Engineer: One tyrosine stands out in this site, a ring on a target helix with several binder side chains gathered around it. The target is a DUF3606 domain-containing protein from Sphingobacteriaceae.

Target sequence: MDNPNWKGNPDRDRISLDEDYEVRYWSHKWGISPEQLTEAEQKAGSNIVRKVHDALCELGYMKPQIGN

The starting design is an 81-residue helical minibinder: SKLSKKEKKEIREIGRKMFKNDPEMRRIVALLSKKEIELIFDMAINLAEKEGDNPIYEAHEILEFVAREVLRAKKKKAANQ

A model of the two together, with the target as the first chain:
Amino acid sequence: MDNPNWKGNPDRDRISLDEDYEVRYWSHKWGISPEQLTEAEQKAGSNIVRKVHDALCELGYMKPQIGN
Amino acid sequence: SKLSKKEKKEIREIGRKMFKNDPEMRRIVALLSKKEIELIFDMAINLAEKEGDNPIYEAHEILEFVAREVLRAKKKKAANQ
């Protein structure tokens, strides 16, 4: 249960896939599965929110959007 | 980027007003300890820092989501004991 992200992530542009509630938040917000989120992070080579979102669009798992 | 002290204070105030004035949120927080309510704020601030340009505009939705998540996790833990 000792997850470094309990105190907040110092890098605000990054998704932490080790945080169960963070995964559920982004999955819910973007209408995708946790597996699709992981795939997009791997494709992007980054856990930066914008890059992961762009990767999801490239994979066809969500439509392109402005912002998050 | 990290939220400023002012932004964190704003998120906490939004949450306090929600938990006082929204009947559903009042009911949820009535089932939680002080420590669990502090966890809601910490989790909400963490997610808001990742929202990018508009963390305050997303604060209400984030707080609502996290409050439900904390209660859901508490109930799931109780059911498994």
């Amino acid at each position: 249960m000792d997850n470094p992200n309990w105190k907040g992530n110092p890098d605000r542009d990054r998704i932490s896939l080790d945080e169960d509630y963070e995964v559920r938040y982004w999955s819910h917000k973007w209408g995708i599965s946790p597996e699709q989120l992981t795939e997009a992070e791997q494709k992007a080579g980054s856990n930066i929110v914008r890059k992961v979102h762009d990767a999801l669009c490239e994979l066809g798992y969500m439509k392109p959007q402005i912002g998050n | 980027s990290k939220l400023s002290k002012k932004e964190k204070k704003e998120i906490r105030e939004i949450g306090r007003k929600m938990f006082k004035n929204d009947p559903e949120m009042r009911r949820i927080v009535a089932l939680l300890s002080k420590k669990e309510i502090e966890l809601i704020f910490d989790m909400a601030i963490n997610l808001a820092e990742k929202e990018g340009d508009n963390p305050i505009y997303e604060a209400h939705e984030i707080l609502e989501f996290v409050a439900r998540e904390v209660l859901r996790a508490k109930k799931k833990k109780a059911a498994n004991q």

Analyst: That ring is the target's Tyr25. All structures and binding effects here are computed and would need experimental confirmation. Each mutant is compared with the reference, the best design so far.

Engineer: Binder Ser1 grazes target Asp13, and Leu47 rests against target Tyr21, Glu22 and Tyr25. Binder Lys50 contacts Arg12, Arg14 and Trp26 and salt-bridges Glu22. Weaker or stronger: the binder with S1E/L47F/K50E?

Analyst: Predicted weaker, with no reliable binding arrangement. Reversing the charge beside target Glu22 is a plausible cause, though the larger phenylalanine could also crowd the interface.

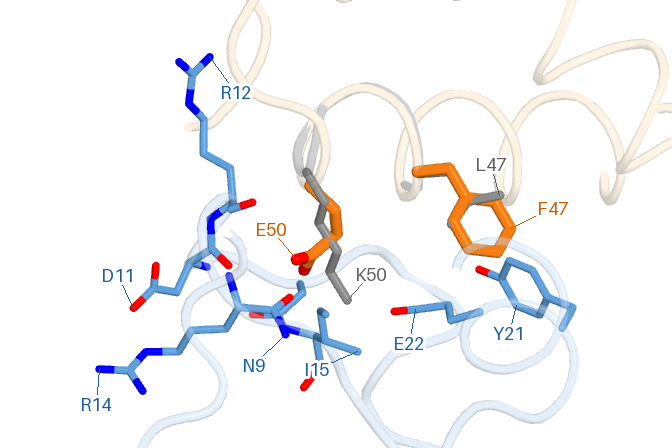
K50E and L47F near target Arg14, Tyr21 and Glu22, with old side chains gray, new ones orange and target residues blue. Dashes in these pictures mark polar contacts in a single prediction; the text counts only contacts that most of the models share.

Engineer: Binder Ser1 and Lys2 only brush target Asp13 and Arg12. State how S1E/K2M alters the interaction.

Analyst: The predicted interaction is about the same, so the reference stays. Binder Glu1 grazes target Ile48 and Met2 finds no lasting partner, suggesting this tip contributes little.

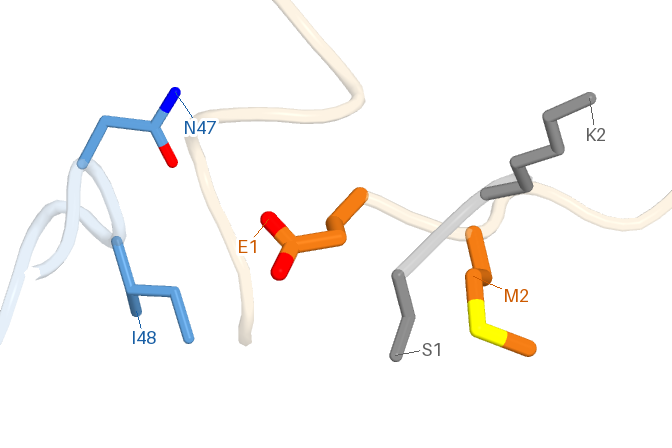
S1E and K2M with target Asn47 and Ile48.

Engineer: Binder Asp42 has no stable contact, Leu47 sits against both target tyrosines, and Phe65 lies on Arg24 and Tyr25. If I introduce D42R/L47Q/F65L, does binding go down?

Analyst: Yes, predicted binding drops, and the binder cannot be placed reliably. A polar glutamine and a smaller leucine probably cover target Tyr25 less well.

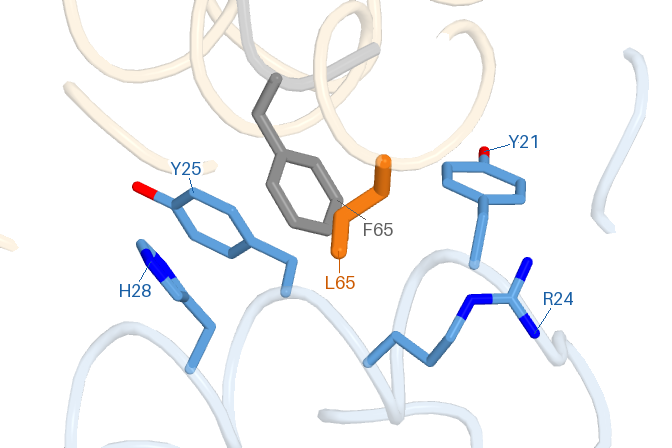
F65L near target Arg24, Tyr25 and His28.

Engineer: Binder Met43 leans on target Tyr21, and Asn46 hydrogen-bonds to Tyr21 and Glu22. Would you expect M43L/N46E to destabilise the complex?

Analyst: Yes, it is likely destabilised, with its geometry uncertain. Glutamate cannot donate hydrogen bonds as asparagine does and may repel target Glu22, though M43L could contribute.

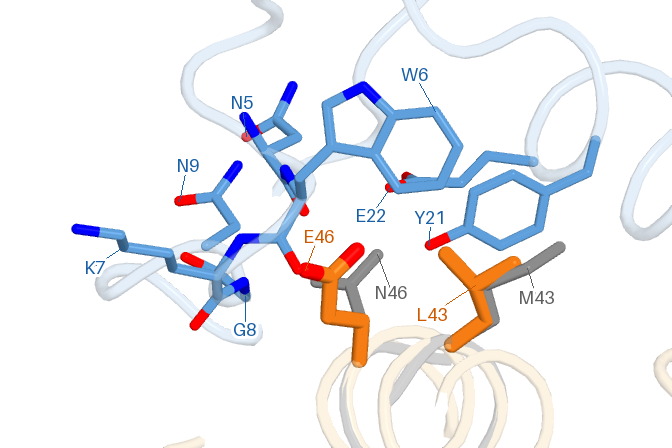
N46E and M43L near target Tyr21 and Glu22.

Engineer: Binder Lys2 skims target Arg12, while Leu47 nestles among Tyr21, Glu22 and Tyr25. Weaker or stronger with K2V/L47N?

Analyst: Weaker in the prediction, with no dependable placement. Since position 2 tolerates methionine, I suspect the short, polar asparagine among the target's rings.

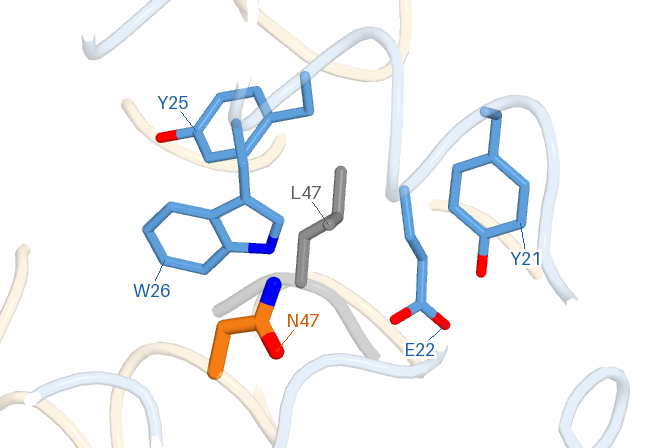
L47N near target Tyr21, Glu22 and Tyr25.

Engineer: Besides Leu47 at those rings, binder Glu51 hydrogen-bonds to target Tyr25 and pairs with Lys29, and Arg72 sits near the like-charged Arg24. How does L47E/E51H/R72H alter the interaction?

Analyst: The modelled interaction is diminished, and no clear arrangement emerges. An acid beside target Glu22 and removal of a partner for Lys29 may outweigh any relief near Arg24.

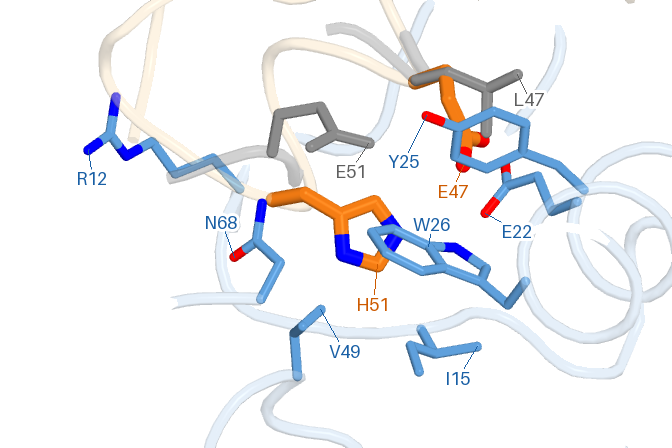
E51H and L47E near target Glu22, Tyr25 and Trp26.

Engineer: Binder Asn46 and Lys50 both engage target Glu22, while Arg72 faces Arg24. If I introduce N46S/K50E/R72L, does binding go down?

Analyst: Yes, it is predicted to drop, leaving the placement unresolved. Serine may be too short to reach target Glu22, and glutamate would repel it.

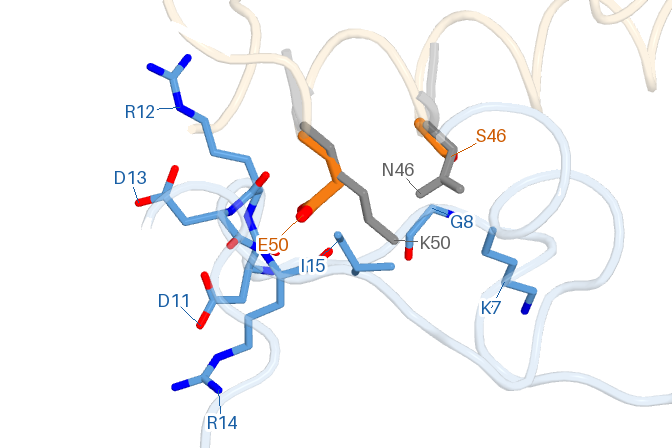
K50E and N46S near target Arg12, Asp13 and Arg14.

Engineer: Binder Phe65 covers target Arg24 and Tyr25, Glu69 salt-bridges Arg24, and Arg72 lies close by. Would you expect F65S/E69D/R72S to destabilise the complex?

Analyst: Yes, that is the prediction, without a trustworthy structure. Aspartate keeps the charge, so losing the broad phenylalanine surface seems the likelier cause.

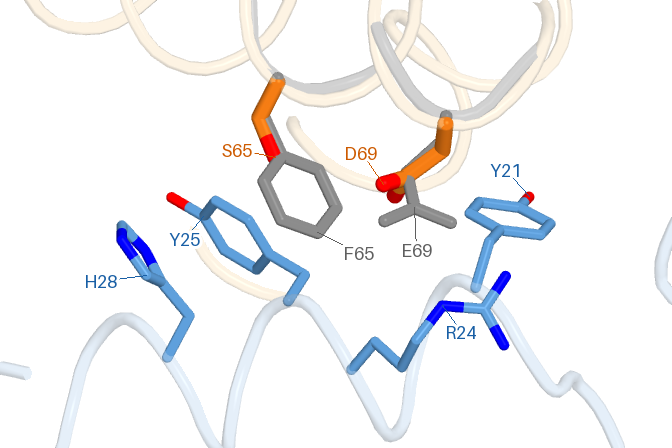
F65S and E69D near target Arg24, Tyr25 and His28.

Engineer: Binder Glu49 touches target Arg12, while Glu69 and Arg72 sit by Arg24. Weaker or stronger with E49M/E69K/R72W?

Analyst: Computed weaker, with no settled binding mode. Lysine at 69 would turn attraction to target Arg24 into repulsion, although the substitutions are not separated.

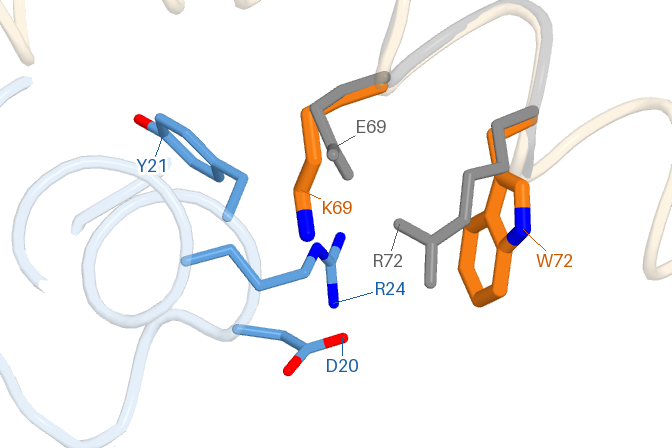
E69K and R72W near target Asp20, Tyr21 and Arg24.

Engineer: Binder Lys2 brushes target Arg12, and Glu58 salt-bridges Lys29. State how K2R/E58I alters the interaction.

Analyst: It is predicted to be diminished, again without a reliable structure. Isoleucine cannot pair with target Lys29, which may matter in the starting arrangement.

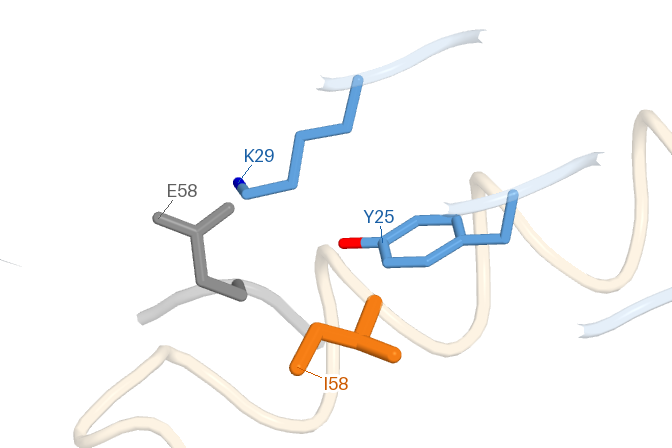
E58I near target Tyr25 and Lys29.

Engineer: Binder Met43 rests on target Tyr21, and Gly52, in the loop after the third helix, has no steady partner. If I introduce M43R/G52Y, does binding go down?

Analyst: No, predicted binding goes up, and this becomes the reference. The binder repositions, with Arg43 against target Tyr21 and Tyr52 reaching Trp6. Arginine can lie along a ring, and tyrosine adds surface that glycine lacks, so either could help.

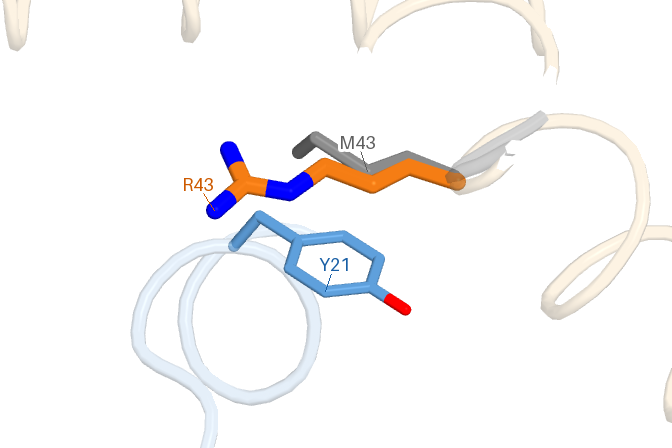
M43R beside target Tyr21.

Engineer: Binder Glu58 now has no lasting contact, while Glu69 touches and salt-bridges target Arg24. Would you expect E58A/E69D to destabilise the complex?

Analyst: No, it is likely stabilised, and both substitutions carry forward. Binder Ala58 stays free and Asp69 keeps the salt bridge. As the binder shifts, Lys50 meets target Arg14 and Arg43 nears the like-charged Arg24. The shorter acid may suit this geometry, or alanine may steady the fourth helix.

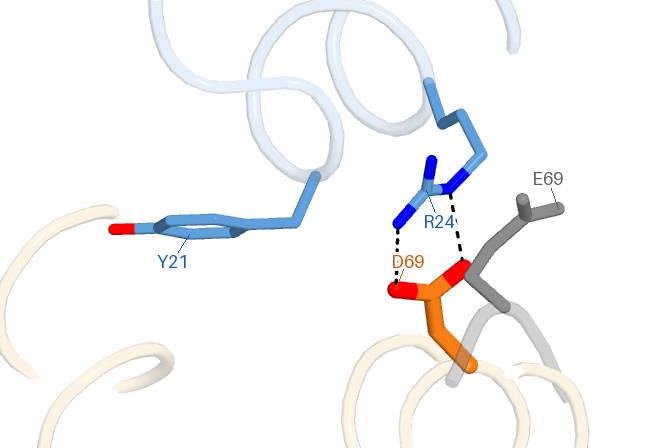
E69D with target Tyr21 and Arg24.

Engineer: Binder Arg43 lies on target Tyr21, Leu47 against both tyrosines, and Asp69 pairs with Arg24. Weaker or stronger with R43Y/L47I/D69L?

Analyst: Predicted far weaker, with no credible placement. Leucine cannot form the salt bridge, and isoleucine's branching may fit the rings poorly, but neither effect is isolated.

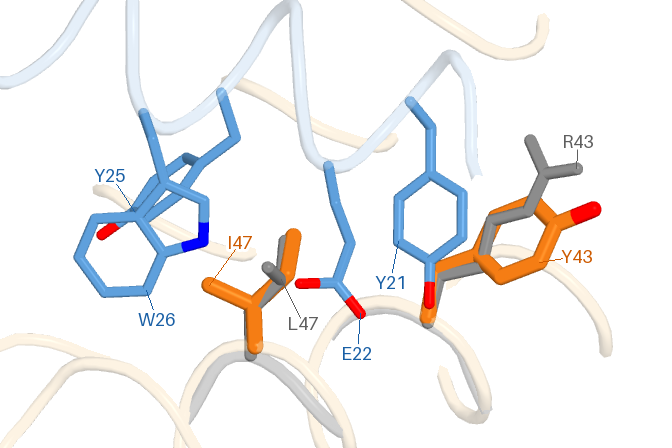
L47I and R43Y near target Tyr21, Glu22 and Tyr25.

Engineer: Binder Asn21, Arg72 and Ala73 currently make no stable target contacts. How does N21E/R72A/A73Q alter the interaction?

Analyst: The modelled interaction is greatly enhanced, making this the reference. Binder Gln73 settles against target Arg24, while Glu21 and Ala72 stay free. The binder moves, Glu51 gains a backbone hydrogen bond with target Gly8, and Tyr52 reaches Lys29 and Ile66, though Lys50 loses packing against Arg14 and Glu22. Better seating of the loop may explain the gain, but no single substitution can be credited.

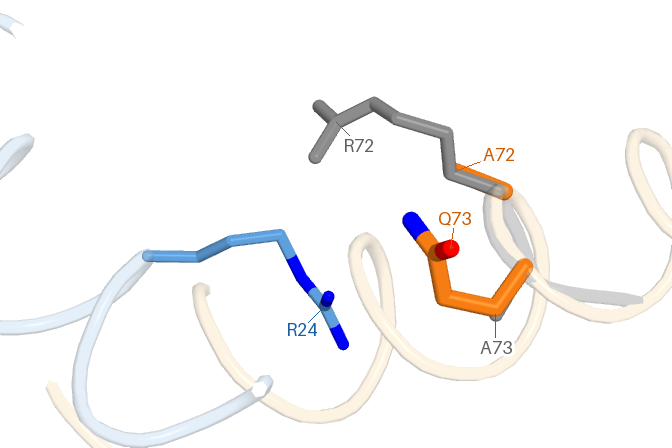
A73Q and R72A with target Arg24.

Engineer: Binder Tyr57, just before the fourth helix, and Asn80, near its end, have no regular target partners. If I introduce Y57P/N80A, does binding go down?

Analyst: Yes, predicted binding drops sharply. Neither new residue engages the target, but the binder shifts. Its Glu61 gains a salt bridge with target Lys29, while Lys50 loses Asp13, Ser16 and Trp26. Proline may distort the neighbouring loop.

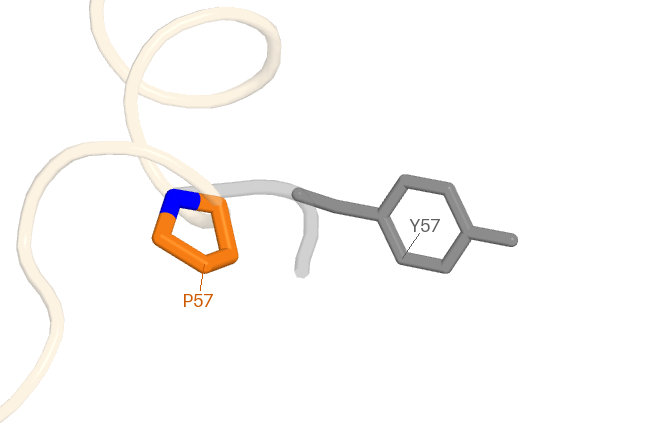
Y57P, with no target residue close enough to draw.

Engineer: Binder Leu71, like Tyr57, lacks a steady target contact. Would you expect Y57P/L71F to destabilise the complex?

Analyst: Yes, it is likely much less stable. Both positions remain unengaged, yet the binder moves, Lys50 loses target Asp13, and Tyr52 loses Lys29 and Ile66. That suggests an indirect effect through the binder's shape.

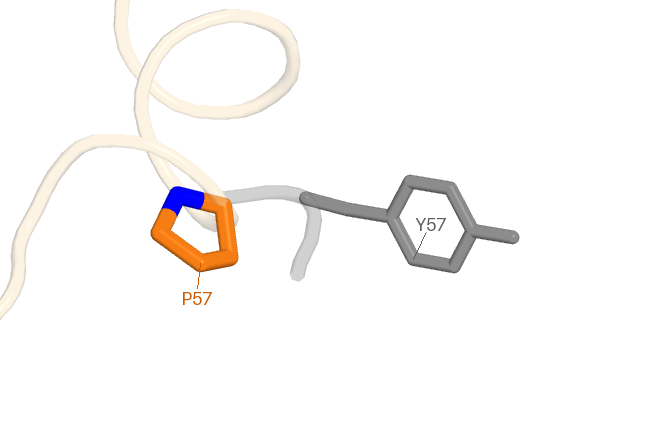
Y57P in the Y57P/L71F mutant, with no target residue nearby.

Engineer: Binder Glu7 pairs with target Lys7, and Ile62 touches Tyr25. Binder Lys50 contacts Asp13 and Trp26, hydrogen-bonds to Ser16 and the Arg14 backbone, and salt-bridges Glu22. Weaker or stronger with E7T/K50E/I62L?

Analyst: Far weaker, by prediction. Binder Thr7 loses its partner and Leu62 keeps Tyr25. Glu50 touches and hydrogen-bonds to target Trp26 but sits near the like-charged Glu22. In the shifted complex, the Asn46–Glu22, Glu51–Gly8 and Tyr52–Ile66 contacts vanish. Charge reversal is the likeliest cause, fitting every K50E mutant.

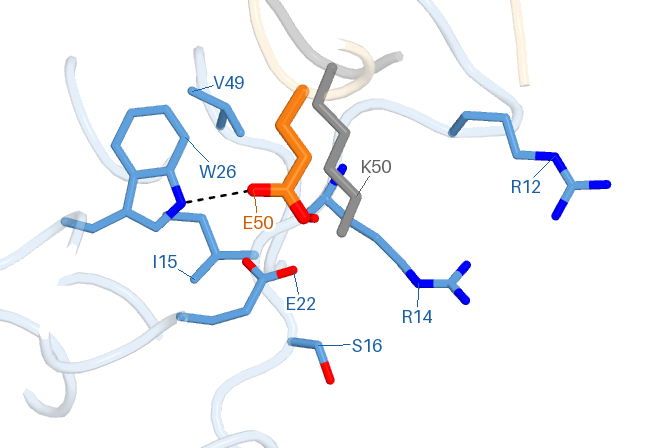
K50E with target Arg14, Ser16, Glu22 and Trp26.

Engineer: Neither Lys6 nor Tyr57 of the binder holds on to the target. State how K6A/Y57P alters the interaction.

Analyst: The computed interaction is greatly diminished. The new residues form no lasting contacts, and the displaced binder's Lys50 again loses target Asp13, Ser16 and Trp26. Y57P recurs with different partners, so it is the probable cause.

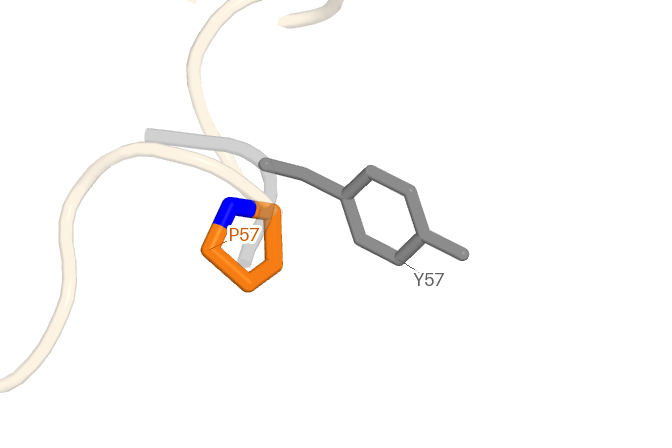
Y57P in the K6A/Y57P mutant, with no target residue nearby.

Engineer: Binder His60 has no stable contact, while Asp69 and Gln73 both touch target Arg24, the aspartate through a salt bridge. If I introduce H60P/D69E/Q73K, does binding go down?

Analyst: Yes, the prediction drops steeply. Binder Glu69 keeps the bridge, but Lys73 leaves target Arg24 and Tyr52 loses Lys29, while Arg43 no longer sits near Arg24. Pro60, itself unengaged, may disrupt the fourth helix, and Arg24 may repel the lysine.

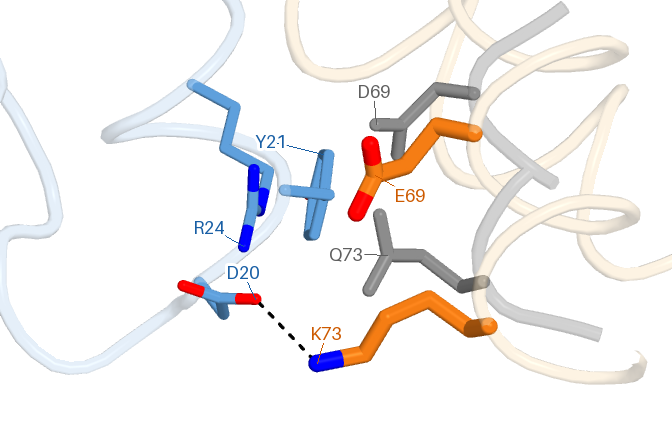
D69E and Q73K with target Asp20, Tyr21 and Arg24.

Engineer: Which design is best overall, and what does this target want?

Analyst: The best carries N21E/M43R/G52Y/E58A/E69D/R72A/A73Q. It is predicted to bind far better than the start, with a confidently modelled interface.

Final sequence: SKLSKKEKKEIREIGRKMFKEDPEMRRIVALLSKKEIELIFDRAINLAEKEYDNPIYAAHEILEFVARDVLAQKKKKAANQ

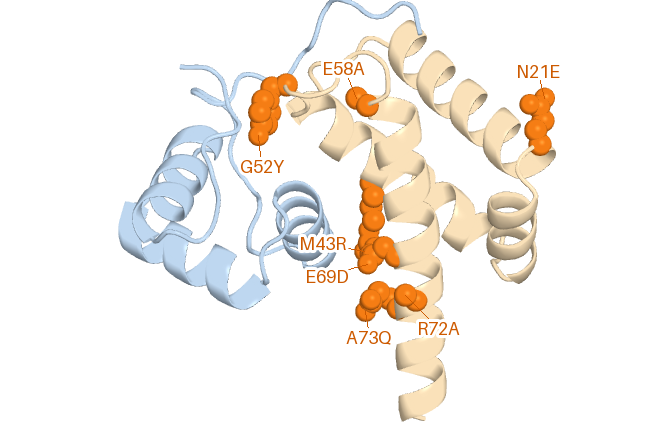
The whole final complex, target pale blue and binder pale orange, with side chains that differ from the start as orange spheres.

Analyst: The predictions favor hydrophobic cover for target Tyr25 from binder Leu47, Ile62 and Phe65, with Arg43 along Tyr21. Target Glu22 suits hydrogen-bond donors and positive charge, supplied by binder Asn46 and Lys50. Target Lys29 takes the acids Glu51 and Asp53, and Arg24 takes Asp69 with neutral Gln73 alongside. An aromatic at binder position 52 adds surface, with Tyr52 touching target Pro10, Lys29, Val49 and Ile66 and hydrogen-bonding to Trp30.

They argue against acids at binder positions 46 and 50, replacing Leu47, shrinking Phe65, losing the acid at 69, and proline at 57 or 60. Every mutant combines substitutions, so these individual preferences remain inferences.